The target was a DUF503 domain-containing protein from Actinomycetota, possibly one domain of a longer chain: MLTAELFFPENGSLKGKRMYLRRIRDQVTRHHGASFAEVGHQDLWQRSRVVLAVAASDLQVLEQAFDRLRAYLDSQEWVLTSCVTEVVDVDG

The starting design was an antibody Fv: VH: EVTLKESGPALVKPTQTLTLTCTFSGFSIPIELVSGGWIRQPPGKALEWLANIFPKDKKYYNPSLKNRLTISKDTSKNQVVLTMTNMDPVDTATYYCARTFLGAYDVWGQGTMVTVSS VL: DIQMTQSPSSLSASVGDRVTITCLASEDIGTYLAWYQQKPGKAPKLLIYAADELESGVPSRFSGSGSGTDYTLTISSLQPEDFATYYCQQYFDLPYTFGGGTKVEIK

Co-folded model of the target and the binder:
């Protein structure tokens, strides 16, 4: 699970933010096999907290997926202000 | 009102390095947070994307122009700068700078014509 | 890289005509497509972003539609000032790419 904080410097509306978030969702689901949700700052025009979830049976595959997701989020016109990954092992 | 203006030489000799500047005016945020890029258009031909620069100095280039391009910001002058090495007559074009907003280029400079010849 | 194929490359039309321009993407780009108008000697001007969102100050006779790979720019009643070259551009993925352009000429 990757949790990211995003800042949209010139955005002046919730509609504009939703357009950015839709672009992120479409990109990460289509090209990275990730699920997407906004989990914070829903009422703020210039801020969003999003979660990207990926499942894999191999830790290296999972870490590579997070590296690609982070690279995508950090390559765009918004600012990636925070990016934290968590791995949950369901078979202990 | 946000405006962009390109400046640089109108004539460059083959093999020389081209340096173009794009001056941003009327912005309410620091240029470090502005996203923008460069697009060129050879006479009578289609638009070709060259490069973009994003916040945190993130830079992306047209892969067909393999290490010939450098894009940067000069924050003291509110400028975005494009450098293109080893110029050739086929690089003769109008060069535009433009701002990225919501992914599209919503503000363009007037363009500057660059001719590459002996 | 995502290739953008624009058709027709040129067309002739009369004032008042309905004009339709098509842009095809080599892969699904969702709604992340822009349309630009360019008059001779001038910079491109953004008309439409997100496939169907009209940029501020653009006349309502311009409209965009499409998703996936097929996109259309429509001018419902062509005006004298609309004779120009039109470009589509995808911004779903880097490198950003433009269509080859459609020149709209007076008949």
């Amino acid at each position: 699970m990757l949790t990211a904080e995003l800042f949209f410097p010139e955005n002046g509306s919730l509609k504009g933010k939703r357009m950015y978030l839709r672009r992120i969702r479409d990109q990460v689901t289509r090209h990275h096999g990730a699920s997407f949700a906004e989990v914070g700052h829903q009422d703020l025009w210039q801020r969003s907290r999003v979660v990207l979830a990926v499942a894999a049976s191999d830790l290296q595959v999972l870490e590579q997926a997070f590296d690609r997701l982070r690279a995508y989020l950090d390559s765009q016109e918004w600012v990636l202000t925070s990016c934290v990954t968590e791995v949950v092992d369901v078979d202990g | 009102e946000v405006t962009l203006k390109e400046s640089g030489p109108a004539l460059v000799k083959p093999t020389q390095t081209l340096t173009l500047t794009c001056t941003f005016s009327g912005f309410s945020i620091p240029i470090e947070l502005v996203s923008g890029g460069w697009i060129r258009q050879p006479p009578g031909k289609a638009l070709e994307w060259l490069a973009n620069i994003f916040p945190k100095d993130k830079k992306y280039y047209n892969p067909s122009l393999k290490n010939r391009l450098t894009i940067s910001k000069d924050t003291s002058k509110n400028q975005v700068v494009l450098t293109m090495t080893n110029m050739d007559p086929v690089d003769t074009a109008t060069y535009y700078c433009a701002r990225t907003f919501l992914g599209a280029y919503d503000v363009w400079g007037q363009g500057t014509m660059v001719t590459v010849s002996s | 890289d995502i290739q953008m194929t624009q058709s027709p490359s040129s067309l002739s039309a009369s004032v008042g005509d309905r004009v339709t321009i098509t842009c095809l993407a080599s892969e699904d780009i969702g709604t992340y497509l822009a349309w630009y108008q360019q008059k001779p000697g001038k910079a491109p001007k953004l008309l439409i972003y997100a496939a169907d969102e009209l940029e501020s100050g653009v006349p309502s006779r311009f409209s965009g539609s499409g998703s996936g790979t097929d996109y259309t720019l429509t001018i419902s009643s062509l005006q004298p000032e609309d004779f120009a070259t039109y470009y589509c551009q995808q911004y779903f993925d880097l490198p950003y790419t433009f269509g080859g352009g459609t020149k709209v000429e007076i008949k």

Binder residues carry H: or L: for the heavy or light chain and are numbered sequentially along each chain, not by an antibody scheme. Residues without a prefix belong to the target. All structures and outcomes here are model predictions, and experiments might show different effects on binding.

The site combined two loop segments, P9 to N11 and S75 to W78, with a helical surface running from K15 to H31. In the starting design, CDR-H1 lay against P9 and E10, CDR-H2 followed the stretch from D74 to L80, and CDR-H3 reached E10, N11, G16, M19, Y20 and E77. The light chain covered the helical side, including the basic residues K15, R23 and R30.

Step 1 combined H:Y60N with L:E27Q, and predicted affinity rose sharply. In CDR-H2, H:Y60 had rested against S75, whereas the asparagine made no lasting contact. In CDR-L1, the glutamine gave up a salt bridge to R30 and only grazed it. These local losses do not explain the gain. Elsewhere, H:F101 settled against M19 and Y20 and H:L102 reached R23, while some contacts with E77 and V79 disappeared, so a reseated CDR-H3 may have contributed. Both edits were carried forward.

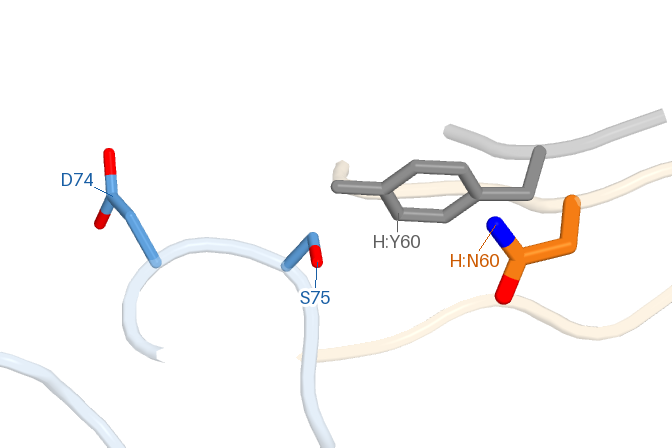
H:Y60N is shown near D74 and S75, with the old side chain gray, the new one orange and target residues blue. These views use one predicted model apiece and draw its polar contacts as dashes; the text follows the consensus of the predictions, so the two can differ.

Step 2 introduced H:T100N, L:A50T, L:Y91D and L:D93S, and ranked lower than the best design so far. In CDR-L3, L:D91 replaced a backbone hydrogen bond to R23 with a salt bridge, while L:S93 lost the hydrogen bond to H31. H:N100 and L:T50 remained marginal contacts. H:K56 also let go of D74 and L80, and the new charge pair apparently did not offset the losses.

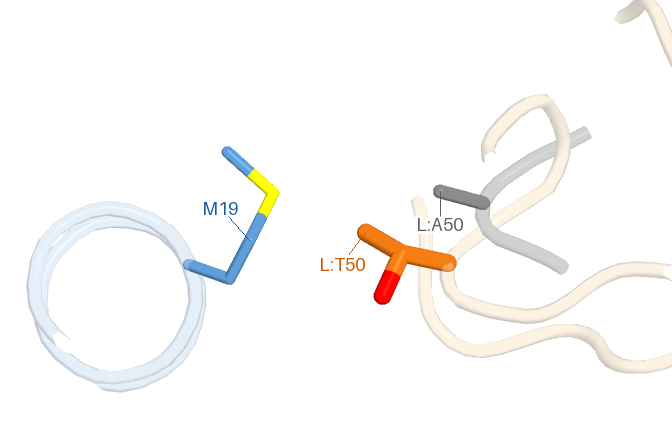
L:A50T is shown beside M19.

Step 3 made H:I29L, L:G30S, L:F92D and L:Y96R, leaving predicted affinity about the same. H:L29 covered P9 and E10 as isoleucine had, and L:S30 only brushed R22 and R30. L:D92 formed salt bridges with R23 and R30, but L:R96 put a positive charge close to R23. Attraction and repulsion may have cancelled, and the edits were not kept.

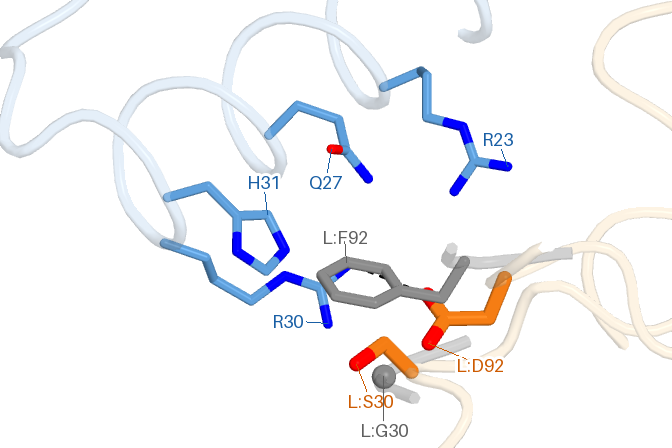
L:F92D and L:G30S are shown with R23, Q27, R30 and H31.

In step 4, H:F54K alone was computed to be unfavorable. The CDR-H2 phenylalanine had lain across Q76 and E77, but lysine kept only the Q76 contact and formed no salt bridge with E77. This part of the loop seemed to suit a flat ring better than a flexible chain, even one of complementary charge.

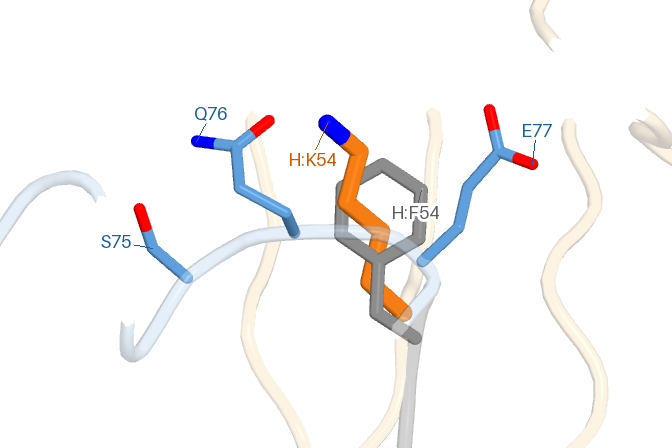
H:F54K is shown against S75, Q76 and E77.

With H:F54N, H:T100A, H:L102A and L:E53Y in step 5, predicted affinity fell steeply. H:L102 in CDR-H3 had packed against M19, Y20 and R23, whereas alanine packed only against Y20, although its backbone still bonded to E77. L:Y53 lay against K15 and M19 without the former salt bridge to K15. H:N54 traded E77 packing for a hydrogen bond to the S75 backbone, and H:A100 stayed peripheral. Lost nonpolar surface and a lost charge pair were both plausible causes.

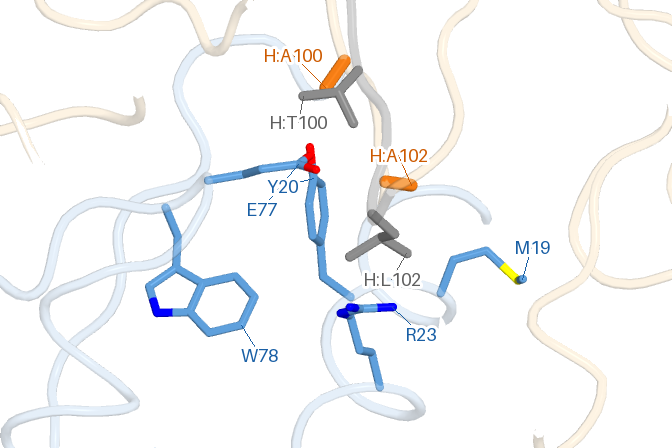
H:L102A and H:T100A are shown among M19, Y20, R23, E77 and W78.

Step 6, comprising H:S35N, H:F54N, L:Q27E and L:Y32D, ranked lower. The asparagines found hydrogen bonds to the target backbone, H:N35 at E77 and H:N54 at D74 and Q76, but the ring contact with E77 was gone. In CDR-L1, L:D32 still touched R23 yet lost the tyrosine's packing and hydrogen bond with D26. L:E27 did not recover its original salt bridge, and H:F101 moved from M19 and Y20 to E10 and N11. The added hydrogen bonds evidently did not compensate.

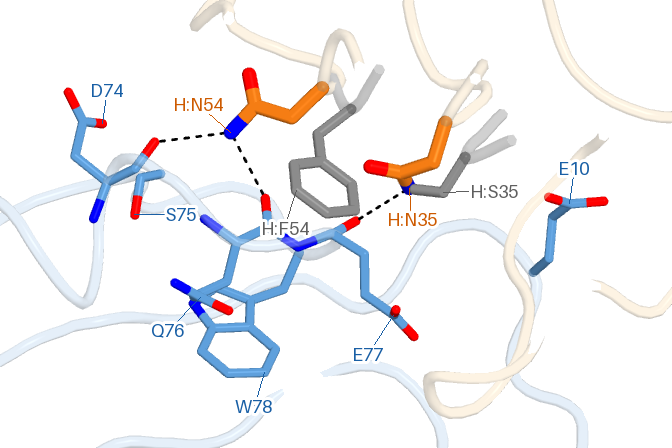
H:F54N and H:S35N are shown with E10 and the segment from D74 to W78.

The single edit L:E53K in step 7 was computed to be strongly unfavorable. The CDR-L2 glutamate had paired with K15, while lysine found no stable partner. Across the interface, H:K56 also lost its bonds to D74 and L80. Reversing the charge probably turned attraction to K15 into repulsion, and a need for an acid here would also fit step 5.

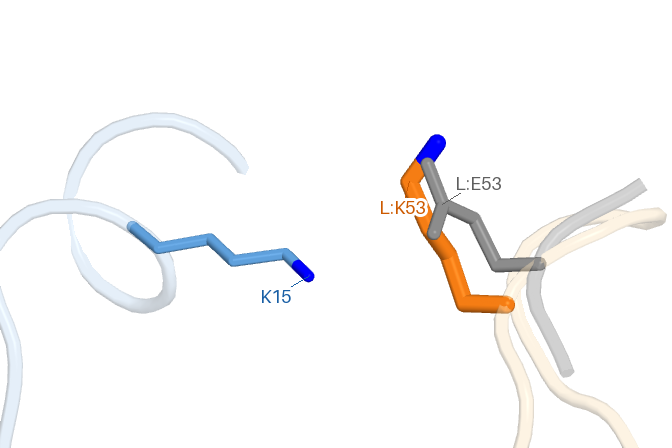
L:E53K is shown next to K15.

Step 8 paired H:L102V with L:Y32F, and predicted affinity fell. Valine still reached M19, Y20 and R23, and phenylalanine still lay against R23 and D26, but without a hydroxyl it could not hydrogen-bond to D26. The salt bridge from H:K56 to D74 also disappeared. Either conservative edit could have been responsible.

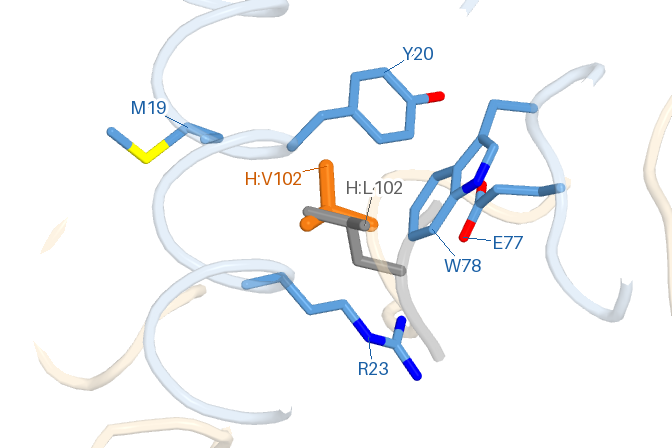
H:L102V is shown with M19, Y20, R23, E77 and W78.

H:F101L and L:Y32A, in step 9, ranked far lower. H:L101 kept the phenylalanine's contact with Y20 but not with M19, and L:A32 lost both R23 and D26. H:L102 came away from R23 as well. Shrinking both aromatic residues probably left too little of the helical surface covered, though their shares could not be separated.

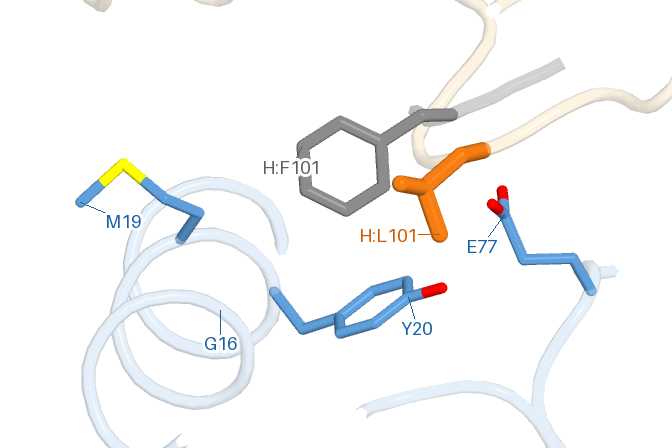
H:F101L is shown near G16, M19, Y20 and E77.

Step 10 brought together H:K58R, H:R99I, L:Y32R and L:F92P, and was computed to be highly unfavorable. The variant could not be placed reliably on the target, so its contacts were unknown. Previously, L:Y32 had engaged R23 and D26, and the L:F92 backbone had bonded to R23 and Q27. An arginine beside R23 could be repelled, and proline restricts the backbone and removes its amide hydrogen, but these explanations remained conjecture.

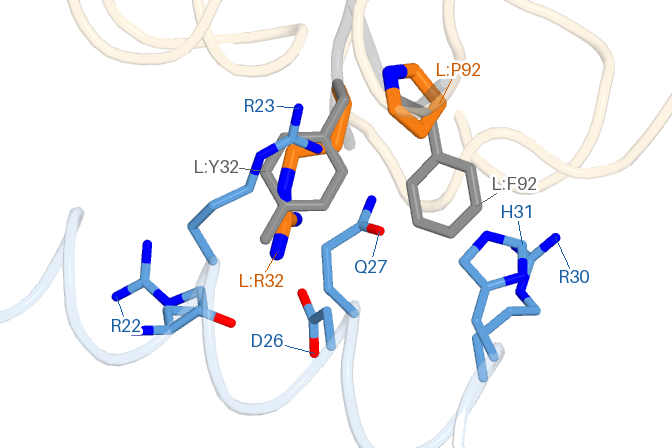
L:Y32R and L:F92P are overlaid on the earlier design's pose, beside R22, R23, D26, Q27, R30 and H31.

In step 11, H:L102V, L:Y32D, L:Y91D and L:D93G ranked about level with the best design so far. Both new aspartates formed salt bridges with R23. Against that, L:D32 sat close to the similarly charged D26, L:G93 lost the hydrogen bond to H31, and H:V102 did not reach R23. Gains and losses appeared to balance, and the set was left behind.

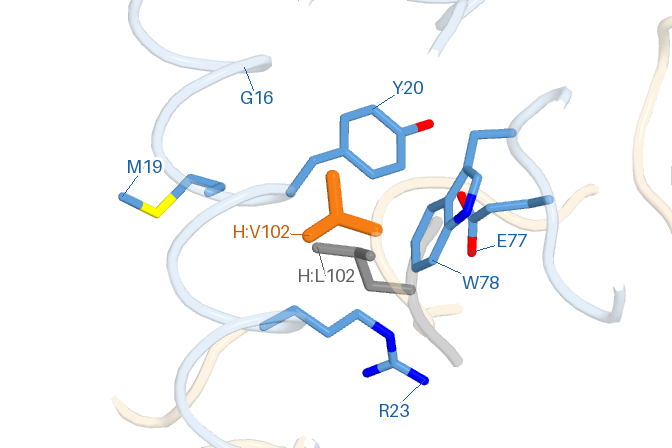
H:L102V is shown amid G16, M19, Y20, R23, E77 and W78.

Step 12, H:F27M, was computed to be roughly neutral. This CDR-H1 phenylalanine had only skimmed E10, and methionine made no persistent contact, so there was probably little to lose. The design from step 1 remained the best design so far.

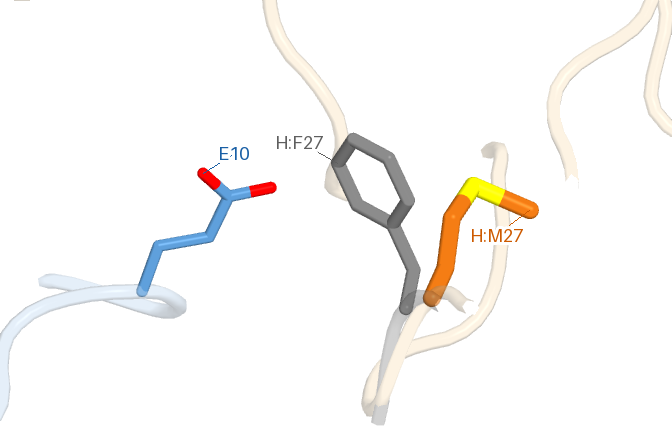
H:F27M is shown near E10.

With H:T100I alone in step 13, predicted affinity rose. Threonine had scarcely reached E77, whereas isoleucine packed against it. The neighboring CDR-H3 residues adjusted, with H:F101 moving from M19 and Y20 to E10 and N11, and H:L102 gaining G16. The larger nonpolar side chain may have filled space along the aliphatic part of E77, which asparagine and alanine had only brushed. The edit was carried forward.

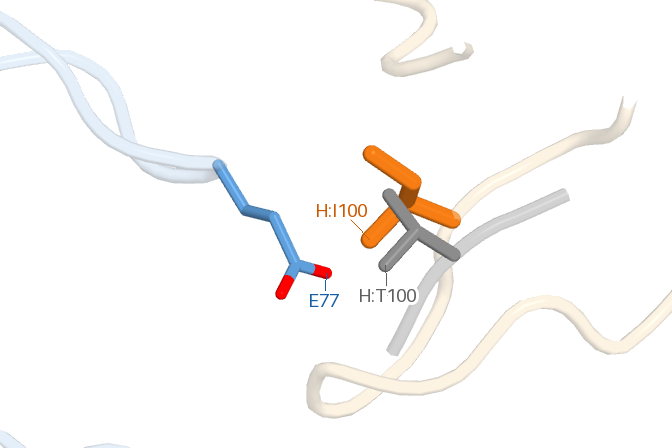
H:T100I is shown beside E77.

Step 14 made H:L102T, which ranked lower. Threonine kept the packing against M19 and Y20 and the backbone hydrogen bond to E77, but lost the G16 contact and the backbone bond to Y20. The position seemed to favor leucine's nonpolar reach, consistent with the lack of improvement in any variant carrying alanine or valine there.

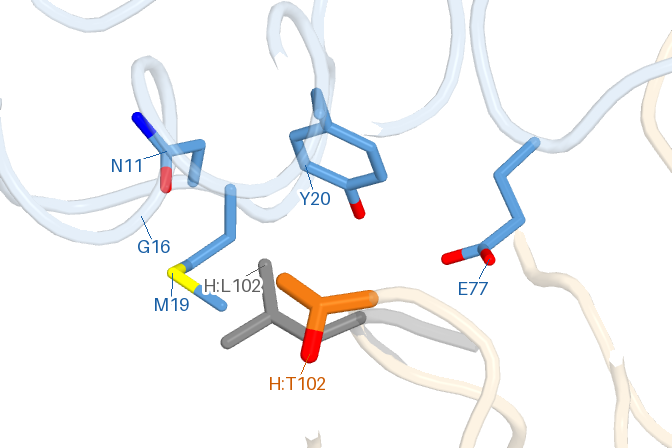
H:L102T is shown with N11, G16, M19, Y20 and E77.

After H:F54H in step 15, predicted affinity was essentially unchanged. Histidine lay across S75, Q76 and E77 just as phenylalanine did in the best design so far. Since lysine and asparagine had both lost E77, ring shape appeared to matter more here than hydrophobicity. Phenylalanine was retained.

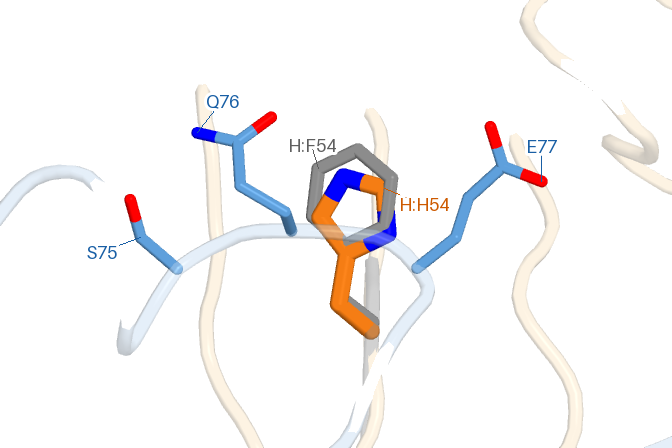
H:F54H is shown alongside S75, Q76 and E77.

Step 16 combined H:N60Y, L:Y32L, L:F92D and L:L94H, and ranked higher. L:F92 had packed against Q27 and R30, whereas aspartate formed a salt bridge with R30 and hydrogen bonds with Q27 and H31. The restored H:Y60 hydrogen-bonded to S75, which asparagine had hardly touched. L:L32 gave up D26 but lay against R23 and Q27, and L:H94, like the leucine before it, made no lasting contact. The new polar network may have outweighed losses elsewhere, including the contact between H:L102 and M19, but no edit was isolated. All were kept.

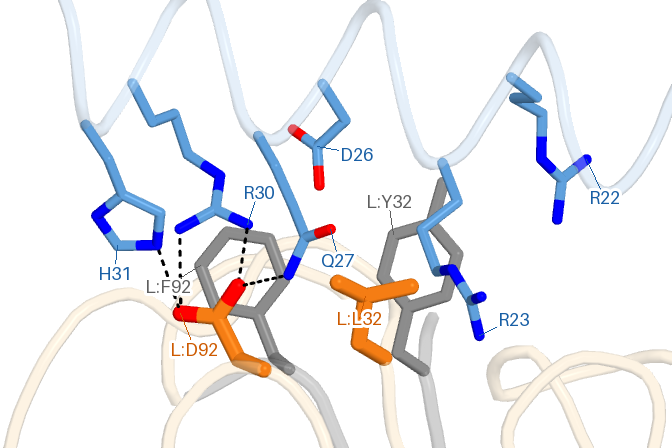
L:F92D and L:Y32L are shown with R22, R23, D26, Q27, R30 and H31.

The design from step 16 was the best overall: VH: EVTLKESGPALVKPTQTLTLTCTFSGFSIPIELVSGGWIRQPPGKALEWLANIFPKDKKYYNPSLKNRLTISKDTSKNQVVLTMTNMDPVDTATYYCARIFLGAYDVWGQGTMVTVSS VL: DIQMTQSPSSLSASVGDRVTITCLASQDIGTLLAWYQQKPGKAPKLLIYAADELESGVPSRFSGSGSGTDYTLTISSLQPEDFATYYCQQYDDHPYTFGGGTKVEIK

It differed from the start by H:T100I, L:E27Q, L:Y32L, L:F92D and L:L94H. It ranked far higher than the starting design, and its interface was predicted with confidence.

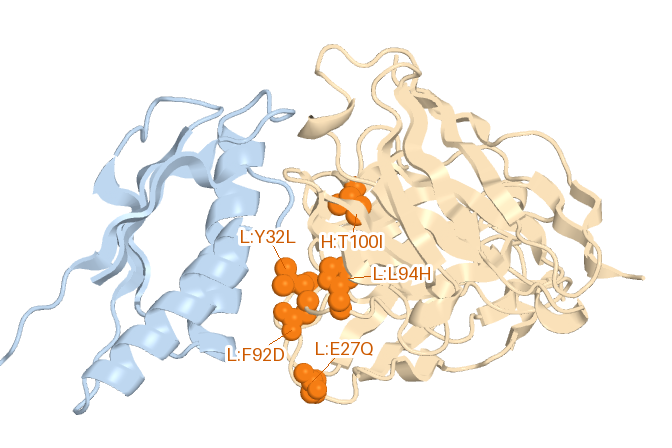
The whole final complex is shown with the target pale blue, the binder pale orange and side chains that differ from the start as orange spheres.

For this target, the predictions favored nonpolar and ring-shaped heavy-chain residues around E77 and Y20, flanked by light-chain acids facing the basic helical surface. Single edits gave the clearest support for isoleucine at H:100 against E77, leucine at H:102 against G16 and Y20, a phenylalanine or histidine ring at H:54 over Q76 and E77, and glutamate at L:53 opposite K15. Aspartate at L:92 near Q27, R30 and H31, leucine at L:32 against R23, and tyrosine at H:60 beside S75 were favored only as part of a group. The final model also used H:K56 at D74 and L80, H:R99 at E10, H:F101 at E10 and N11, and CDR-H3 backbone bonds to E77, none of them tested alone.

The predictions argued most directly against lysine at L:53 or H:54 and threonine at H:102. With less certainty, they disfavored alanine at H:102 or L:32, and the combination containing arginine at L:32 and proline at L:92. Extra salt bridges or hydrogen bonds were no guarantee of higher predicted affinity when established contacts were lost along the way.